# An antibody Fv against proteasome assembly chaperone 3

The starting design was an antibody Fv modelled against proteasome assembly chaperone 3 from Rhizoctonia solani. It sat across a helix near the target's C-terminus, with both chains also reaching the surface on either side. All structures here were computed, and each mutation's effect was inferred from the predicted interface, with nothing measured.

Target sequence: METTPTASPFKITSHYTPSDTEGGHHIVSHITHLIDSYFIWVGGTVERPDSLQVPPPQAGGLLADNEANQQDSIPDSRSVEILVAQAMQTGSLAKDFSCAMPTTQISTPALGVPIFRSRDSDESLALSQRLARRFKKQIFLSLDIPVLIKTSGQTSYFMSQVEKHLLVTLRSFNNQ

Starting design: VH: EVTLKESGPALVKPTQTLTLTCTFSGFSLSDSSAEVGWIRQPPGKALEWLANILGNMIDLYNPSLKNRLTISKDTSKNQVVLTMTNMDPVDTATYYCARLSDFYADVWGQGTMVTVSS VL: DIQMTQSPSSLSASVGDRVTITCLASEDIDGDLAWYQQKPGKAPKLLIYAASNLQSGVPSRFSGSGSGTDYTLTISSLQPEDFATYYCQQYFSLPNTFGGGTKVEIK

Computed backbone of the complex, before any changes:
């Protein structure tokens, strides 16, 4: 019996969090929405969406008071999609990659397995486990920490920003 | 020292739009963990979360009020603006802005009482 | 939405008493719970975050405990300035929701 696939559960979204430091790395993510799962790539970029040939959206629709590199402007979704696609093309899909499953037991960590390990970090496993438990979803997490972040000793700070970015982003999916 | 202060009208007629401004100092929304939110409290009743705006460009709304709320920011002026449409007497409350840390409010403004009546 | 049920709704106690206020979540909130104190006519003040972490500047007579769905705020030795209404709040999932409050009156 041959079955035609239903309309794909694939919903693909791109997300952007501006850095809070001048010249710092912005956080970008690409999320594939599957049935009961998220497939997440997250990385960093120094590029901004407003450096593309797409006009930035109005901040809150009321203030066009844009100073160069203002962070209070909300870029449109197309600019973010292009930025994320560029960051993925120059990054690594599988440098630090883990999968975690939710659990129903209270206070039990989610079951997780590393799929690929970086020699100098293993940040995706713990993060995927925390996300899987909180969102009750299977989490595939590919984490691409920029080399400059690693070599400047800023990994812990960058990871705190990655976790915040993902927490807010995943929460927004339930904030219809 | 971190401070927040709400400003806006004390009296609004039913169906009108409420606009509230939060002016803050001692932190920036560009800080990695900082966010500003609005919470209201009807007289003698529990607190109700309304909306957050984050330095990472995401606006979050209470789903029960989402169609009525708009939140925006101006980081250069350290201001956050909440707009709530179609006001009704049940919306009579003290409205607070607050700095949030990981989605709980660690510093609150003094609040502004908004009464909705004809 | 996660419902937060506080008990008791009010209590009266004497200075020096140990006071316990409970907060029950309708589902597991994994310790993402805050406690606030609100005095009449004033904004709420954060006491406890992450179920058990004491906010800076809060007296050590305040403590929080609990996990899963059950959480407790304890005042080990009630003081006259502790007359207030206390609220719990979950921040595990949206919408963030508050308990109905517990009014503490000092005899």
């Amino acid at each position: 019996m041959e079955t035609t696939p239903t309309a794909s559960p694939f919903k693909i979204t791109s997300h952007y969090t501006p850095s809070d430091t001048e010249g710092g790395h912005h956080i970008v993510s690409h999320i594939t929405h599957l049935i009961d799962s998220y497939f997440i790539w997250v990385g960093g970029t120094v590029e901004r969406p407003d450096s593309l040939q797409v006009p930035p959206p109005q901040a809150g629709g009321l203030l066009a008071d844009n100073e160069a590199n203002q962070q209070d402007s909300i870029p449109d979704s197309r600019s973010v999609e292009i930025l994320v696609a560029q960051a993925m093309q120059t990054g690594s899909l599988a440098k630090d990659f883990s999968c975690a499953m939710p659990t129903t037991q209270i206070s039990t960590p989610a079951l997780g397995v590393p799929i690929f390990r970086s020699r100098d970090s293993d940040e995706s496993l713990a993060l995927s486990q925390r996300l899987a438990r909180r969102f009750k979803k299977q989490i595939f997490l590919s984490l691409d920490i920029p080399v400059l972040i690693k070599t400047s000793g800023q990994t812990s700070y960058f990871m705190s920003q990655v976790e915040k970015h993902l927490l807010v982003t995943l929460r927004s999916f339930n904030n219809q | 020292e971190v401070t927040l202060k709400e400003s806006g009208p004390a009296l609004v007629k039913p169906t009108q739009t409420l606009t509230l401004t939060c002016t803050f100092s001692g932190f920036s929304l560009s800080d990695s963990s900082a966010e500003v939110g609005w919470i209201r409290q009807p007289p003698g009743k529990a607190l109700e979360w309304l909306a957050n705006i984050l330095g990472n460009m995401i606006d979050l709304y209470n789903p029960s009020l989402k169609n009525r709320l708009t939140i925006s920011k101006d980081t250069s002026k350290n201001q956050v603006v909440l707009t709530m449409t179609n006001m009704d007497p049940v919306d009579t409350a003290t409205y607070y802005c607050a700095r949030l840390s990981d989605f709980y409010a660690d510093v609150w403004g003094q609040g502004t009482m908004v009464t909705v009546s004809s | 939405d996660i419902q937060m049920t506080q008990s008791p709704s009010s209590l009266s106690a004497s200075v020096g008493d140990r006071v316990t206020i409970t907060c029950l979540a309708s589902e597991d909130i994994d310790g993402d719970l805050a406690w606030y104190q609100q005095k009449p006519g004033k904004a709420p003040k954060l006491l406890i975050y992450a179920a058990s972490n004491l906010q800076s500047g809060v007296p050590s007579r305040f403590s929080g405990s609990g996990s899963g769905t059950d959480y407790t705020l304890t005042i080990s030795s009630l003081q006259p300035e502790d007359f207030a209404t206390y609220y719990c709040q979950q921040y595990f999932s949206l919408p963030n929701t508050f308990g109905g409050g517990t009014k503490v009156e000092i005899k």

Residues are numbered sequentially along each chain, without an antibody numbering scheme. Heavy-chain Leu54, Ile58, Leu60 and Phe103 formed a hydrophobic patch over Val168, Arg171 and Ser172 of the target helix, while heavy-chain Glu35 made a salt bridge with target Lys164. The acidic CDR-L1 faced a basic stretch, pairing light-chain Glu27, Asp30 and Asp32 with target Lys136, Arg133 and Arg134, respectively.

## The heavy-chain loops along the helix

The first design carried heavy-chain D59Y, in CDR-H2, and ranked far lower than the start. Asp59 had only grazed target Ile74, and with tyrosine there the Fv could not be placed reliably. The large ring may have been hard to accommodate, but so faint an original contact explains little.

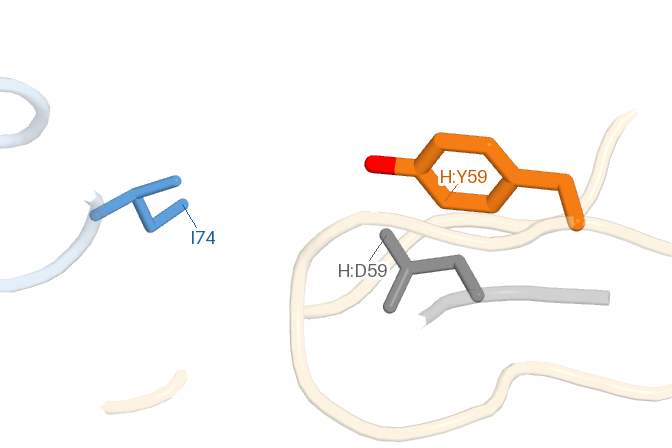
Heavy-chain D59Y beside target Ile74, with the old side chain in gray, the new one in orange and the target's residues in blue. Dashes in these pictures mark polar contacts in a single prediction; a bond that most other predictions lack is treated as absent in the text.

Next door, heavy-chain L60V was predicted to impair binding severely, so the start remained the running best. Leu60 had rested against target Ser172, whereas the valine design had no dependable binding geometry. Valine is shorter and branches close to the backbone, so it may have failed to reach the helix.

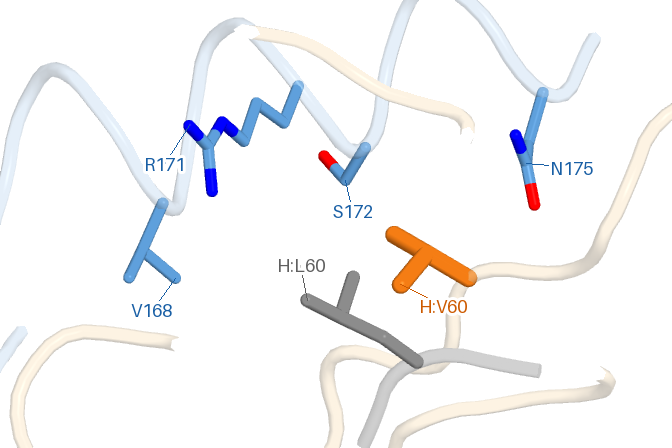
Heavy-chain L60V with target Val168, Arg171, Ser172 and Asn175.

Heavy-chain S33L+D102W, in CDR-H1 and CDR-H3, was predicted to improve binding and became the running best. Ser33 had just brushed target Lys164, and Asp102 had lacked a consistent partner. Leu33 now lay against target Thr17, Gln161 and Lys164, with a backbone hydrogen bond to the lysine, while Trp102 covered target Glu163, Lys164 and Leu167. Both larger side chains probably buried more surface, since even glutamate and lysine offer nonpolar stems. This comparison alone could not divide the credit.

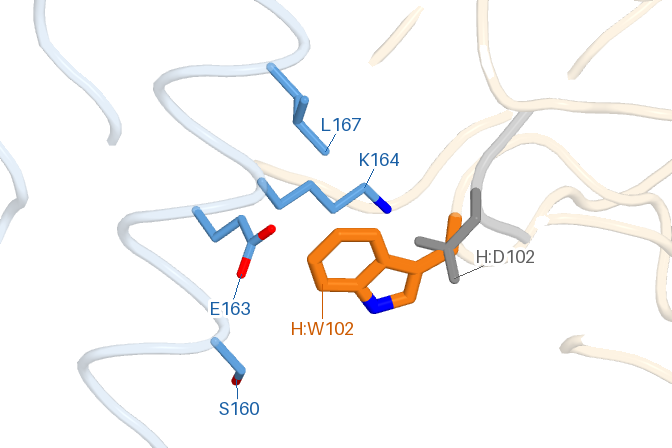
Heavy-chain D102W with target Ser160, Glu163, Lys164 and Leu167.

## CDR-L1 and CDR-H3

Adding light-chain D32T to that design gave what was expected to be a much weaker binder. Asp32 had formed a salt bridge with target Arg134, and no convincing complex emerged with threonine. A neutral hydroxyl cannot replace a carboxylate's charge, so the lost ion pair was the likely cause.

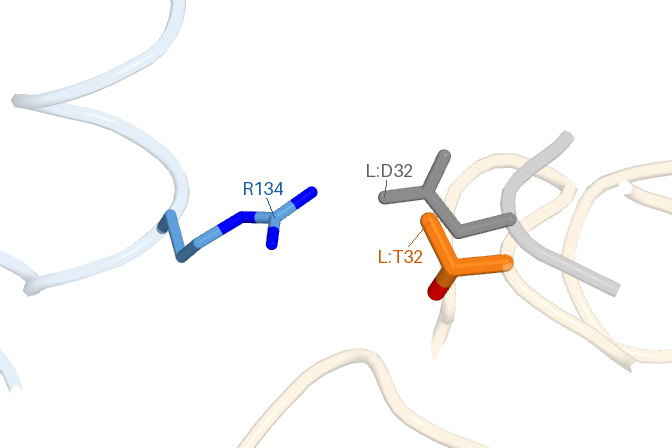
Light-chain D32T beside target Arg134.

The reversion heavy-chain W102D ranked far below the running best. Where the indole had spanned target Glu163, Lys164 and Leu167, aspartate left the docking uncertain. It offers little nonpolar surface and could have been repelled by target Glu163. Because heavy-chain Leu33 was still present, this design showed that the leucine could not sustain the earlier gain alone, and Trp102 stayed.

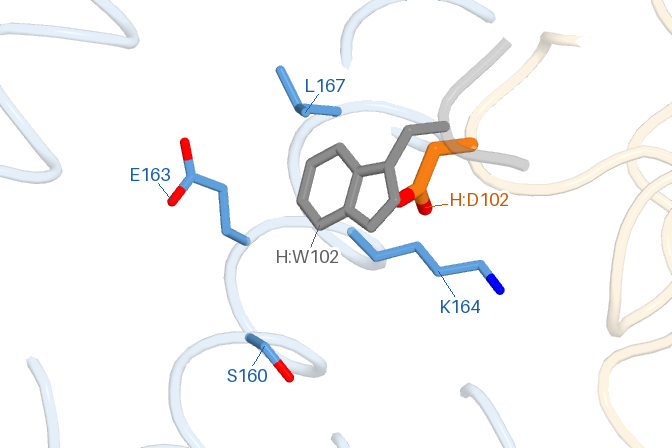
Heavy-chain W102D with target Ser160, Glu163, Lys164 and Leu167.

The combination heavy-chain D59K+F103W was predicted to impair binding and was not kept. Asp59 had lightly touched target Asn175, and Lys59 found no lasting contact. Trp103 met target Val168 and Arg171, just as phenylalanine had. Elsewhere, heavy-chain Trp102 lost target Glu163, and heavy-chain Leu33 lost its backbone hydrogen bond, although heavy-chain Asp74 also moved clear of the like-charged target Asp72. The bigger ring might have disturbed its neighbour in CDR-H3, but either mutation could have been responsible.

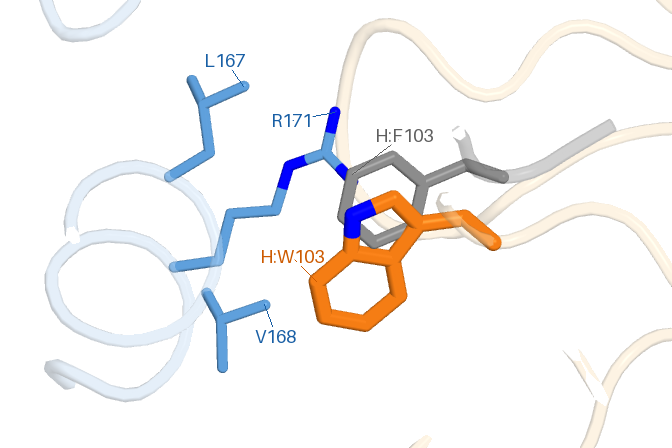
Heavy-chain F103W with target Leu167, Val168 and Arg171.

## CDR-H1 and CDR-L3

With heavy-chain S32M + light-chain L94E, the ranking was essentially unchanged, and the running best stood. Met32 kept serine's contact with target Pro18 but lost the hydrogen bond to its backbone. Glu94 lay against target Arg171 as leucine had and added a salt bridge, while light-chain Asn96 gained a hydrogen bond to the same arginine. Heavy-chain Leu33 meanwhile exchanged target Lys164 for Asp20. Gains and losses may have cancelled, or neither mutation may have mattered much.

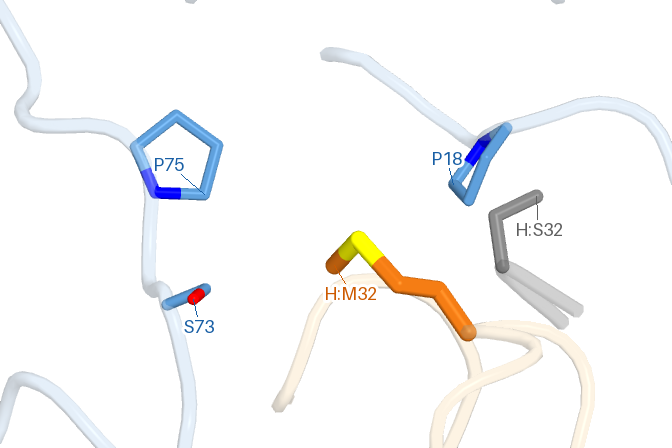
Heavy-chain S32M with target Pro18, Ser73 and Pro75, the old binder superimposed on the new pose.

Light-chain S93L, in CDR-L3, was expected to make a far weaker binder. Ser93 had made only glancing contact with target Arg171, and the leucine design gave no trustworthy pose. The preceding light-chain residues, Tyr91 and Phe92, had engaged that arginine through their backbones in the starting design, so extra bulk may have disturbed a closely fitted loop.

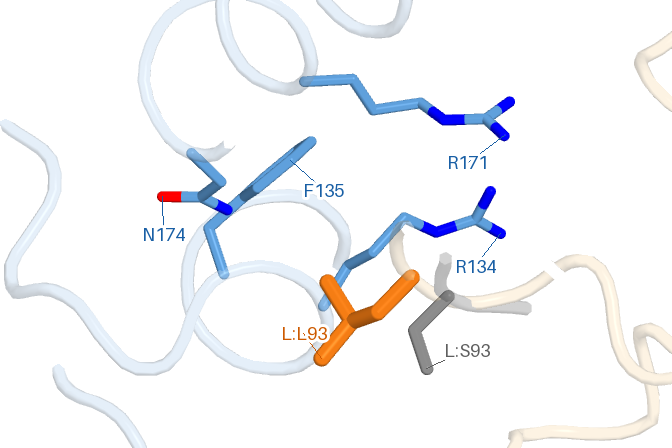
Light-chain S93L with target Arg134, Phe135, Arg171 and Asn174.

Back in CDR-H1, heavy-chain S32D ranked far lower than the running best. Serine had touched target Pro18 and hydrogen-bonded to its backbone, but with aspartate the Fv's placement became unreliable. A carboxylate cannot donate that bond, and it would add negative charge near a target loop already carrying Asp20. Either effect could have contributed.

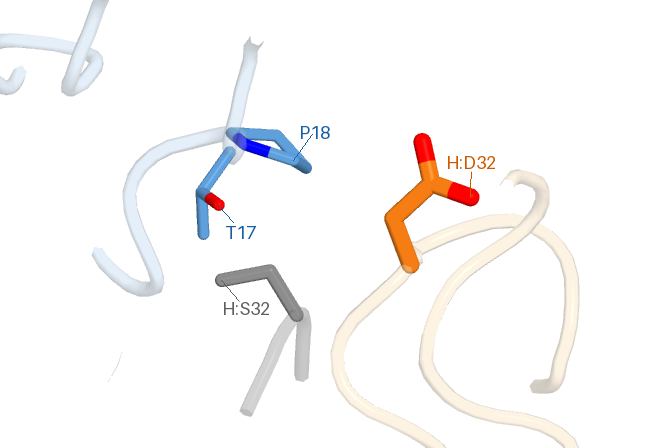
Heavy-chain S32D beside target Thr17 and Pro18.

## CDR-H2 and the surrounding loops

The design with heavy-chain L60W + light-chain S93T was expected to be a weaker binder and was set aside. In the running best, Leu60 had nestled among target Arg171, Ser172 and Asn175. Trp60 retained only Asn175, and Thr93 lost serine's marginal contact with target Arg171. The Fv shifted, separating heavy-chain Leu33 from target Lys164 and breaking the hydrogen bond between heavy-chain Asn56 and target Thr17. An oversized residue at position 60 could explain this, though the mutations were not separated.

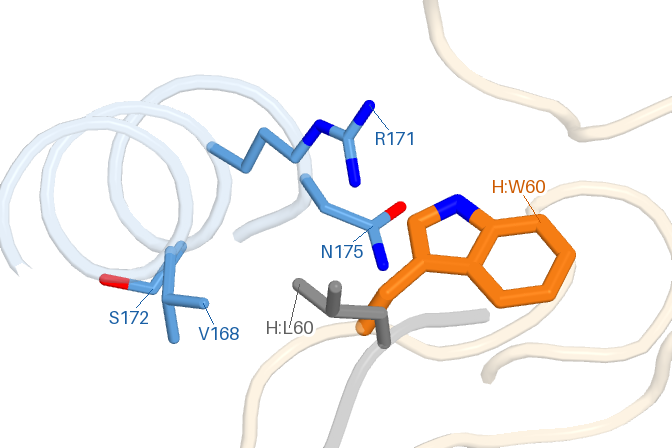
Heavy-chain L60W with target Val168, Arg171, Ser172 and Asn175.

Heavy-chain I58Q was predicted to impair binding sharply. Ile58 had leaned on target Val168, and the glutamine design did not settle into a credible complex. A polar amide was presumably a poor partner for this nonpolar spot on the helix.

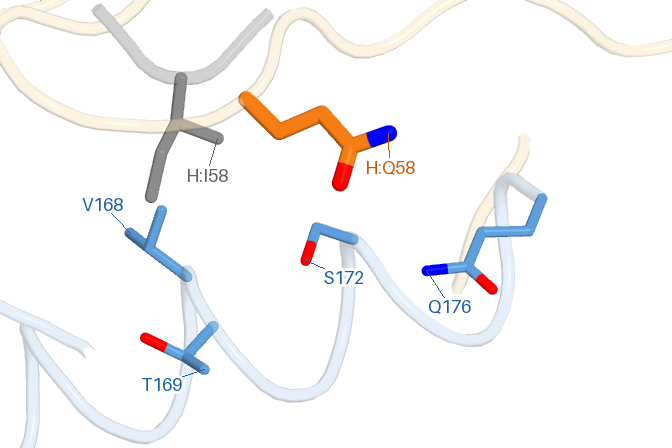
Heavy-chain I58Q with target Val168, Thr169, Ser172 and Gln176.

In the same loop, heavy-chain L54Y ranked higher and became the running best. Tyrosine sat against target Val168, as leucine had, and heavy-chain Ile58 gained contact with target Ser172. Heavy-chain Asp74 was no longer close to target Asp72, while heavy-chain Leu33 lost its hold on target Lys164. Those last changes had also appeared without any benefit in an earlier design. The ring may have seated CDR-H2 better, but the contacts offered only a partial explanation.

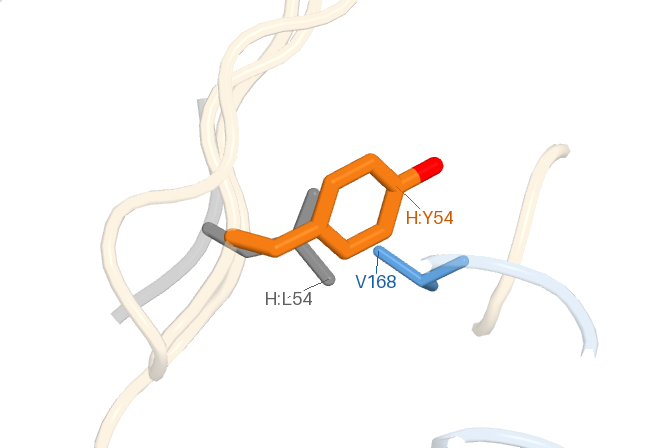
Heavy-chain L54Y beside target Val168.

On the Tyr54 background, heavy-chain S32A was expected to give a weaker binder, and serine was retained. Neither side chain touched the target consistently in this setting, yet heavy-chain Trp102 lost contact with target Ser160. The hydroxyl may have helped shape CDR-H1, although no direct contact accounted for the result.

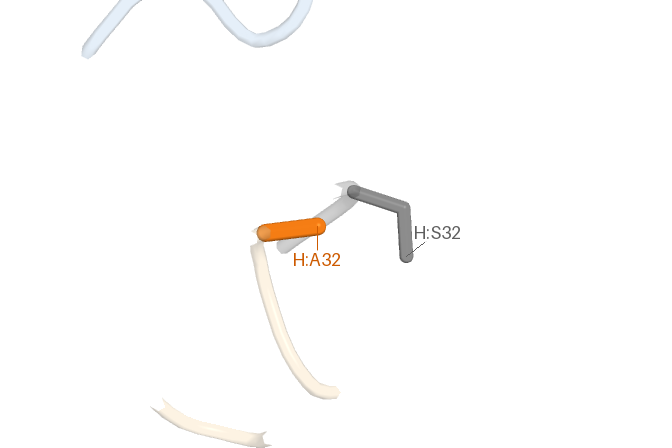
Heavy-chain S32A, with no target residue near enough to be drawn.

Heavy-chain D59K, also on the Tyr54 background, was predicted to improve binding and was carried forward. Asp59 had only skimmed target Asn175, whereas Lys59 formed a salt bridge with target Asp72. Its length and positive charge probably suited that loop. The same lysine had found no partner in the lower-ranked D59K+F103W design. That casts suspicion on F103W, but position 54 also differed, so the benefit of lysine may have depended on its surroundings.

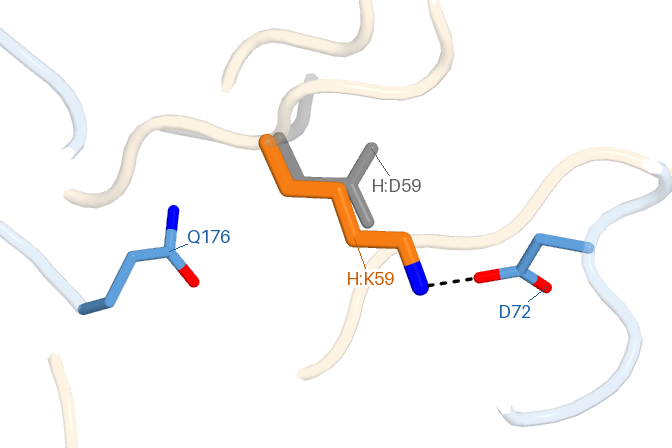
Heavy-chain D59K with target Asp72 and Gln176.

## The interface as a whole

The best design overall carried heavy-chain S33L+L54Y+D59K+D102W with an unchanged light chain. It ranked far higher than the start, and its interface was predicted with confidence.

Final design: VH: EVTLKESGPALVKPTQTLTLTCTFSGFSLSDSLAEVGWIRQPPGKALEWLANIYGNMIKLYNPSLKNRLTISKDTSKNQVVLTMTNMDPVDTATYYCARLSWFYADVWGQGTMVTVSS VL: DIQMTQSPSSLSASVGDRVTITCLASEDIDGDLAWYQQKPGKAPKLLIYAASNLQSGVPSRFSGSGSGTDYTLTISSLQPEDFATYYCQQYFSLPNTFGGGTKVEIK

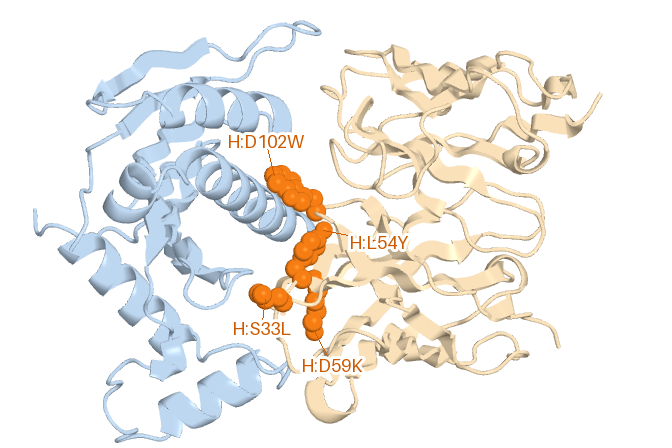
The whole final complex, with the target in pale blue, the binder in pale orange and the side chains that differ from the start as orange spheres.

The predictions favored a well-fitted hydrophobic surface along the target helix. On the heavy chain, this meant tryptophan at 102 across target Ser160, Glu163, Lys164 and Leu167, with Tyr54, Ile58 and Phe103 gathered around target Val168 and leucine at 60 beside target Arg171, Ser172 and Asn175. Heavy-chain Leu33 ended up on the target loop from Pro18 to Asp20, though its own benefit was never established.

Around that core, they favored complementary charges: light-chain Asp32 facing target Arg134, and heavy-chain Lys59 facing target Asp72. The final model also paired heavy-chain Glu35 with target Lys164 and light-chain Asp28 and Asp30 with target Arg133, and it held target Arg171 with the backbones of light-chain Tyr91 and Phe92, but those binder positions were not varied.

The predictions argued against aspartate at heavy-chain 102, glutamine at 58, tyrosine at 59 and the shorter valine at 60, as well as against neutralizing light-chain Asp32. Tryptophan at heavy-chain 60 or 103 looked unpromising, though each appeared only alongside another mutation. Serine remained the best-supported choice at heavy-chain 32 and light-chain 93, where sparse contact with the target did not mean freedom to substitute.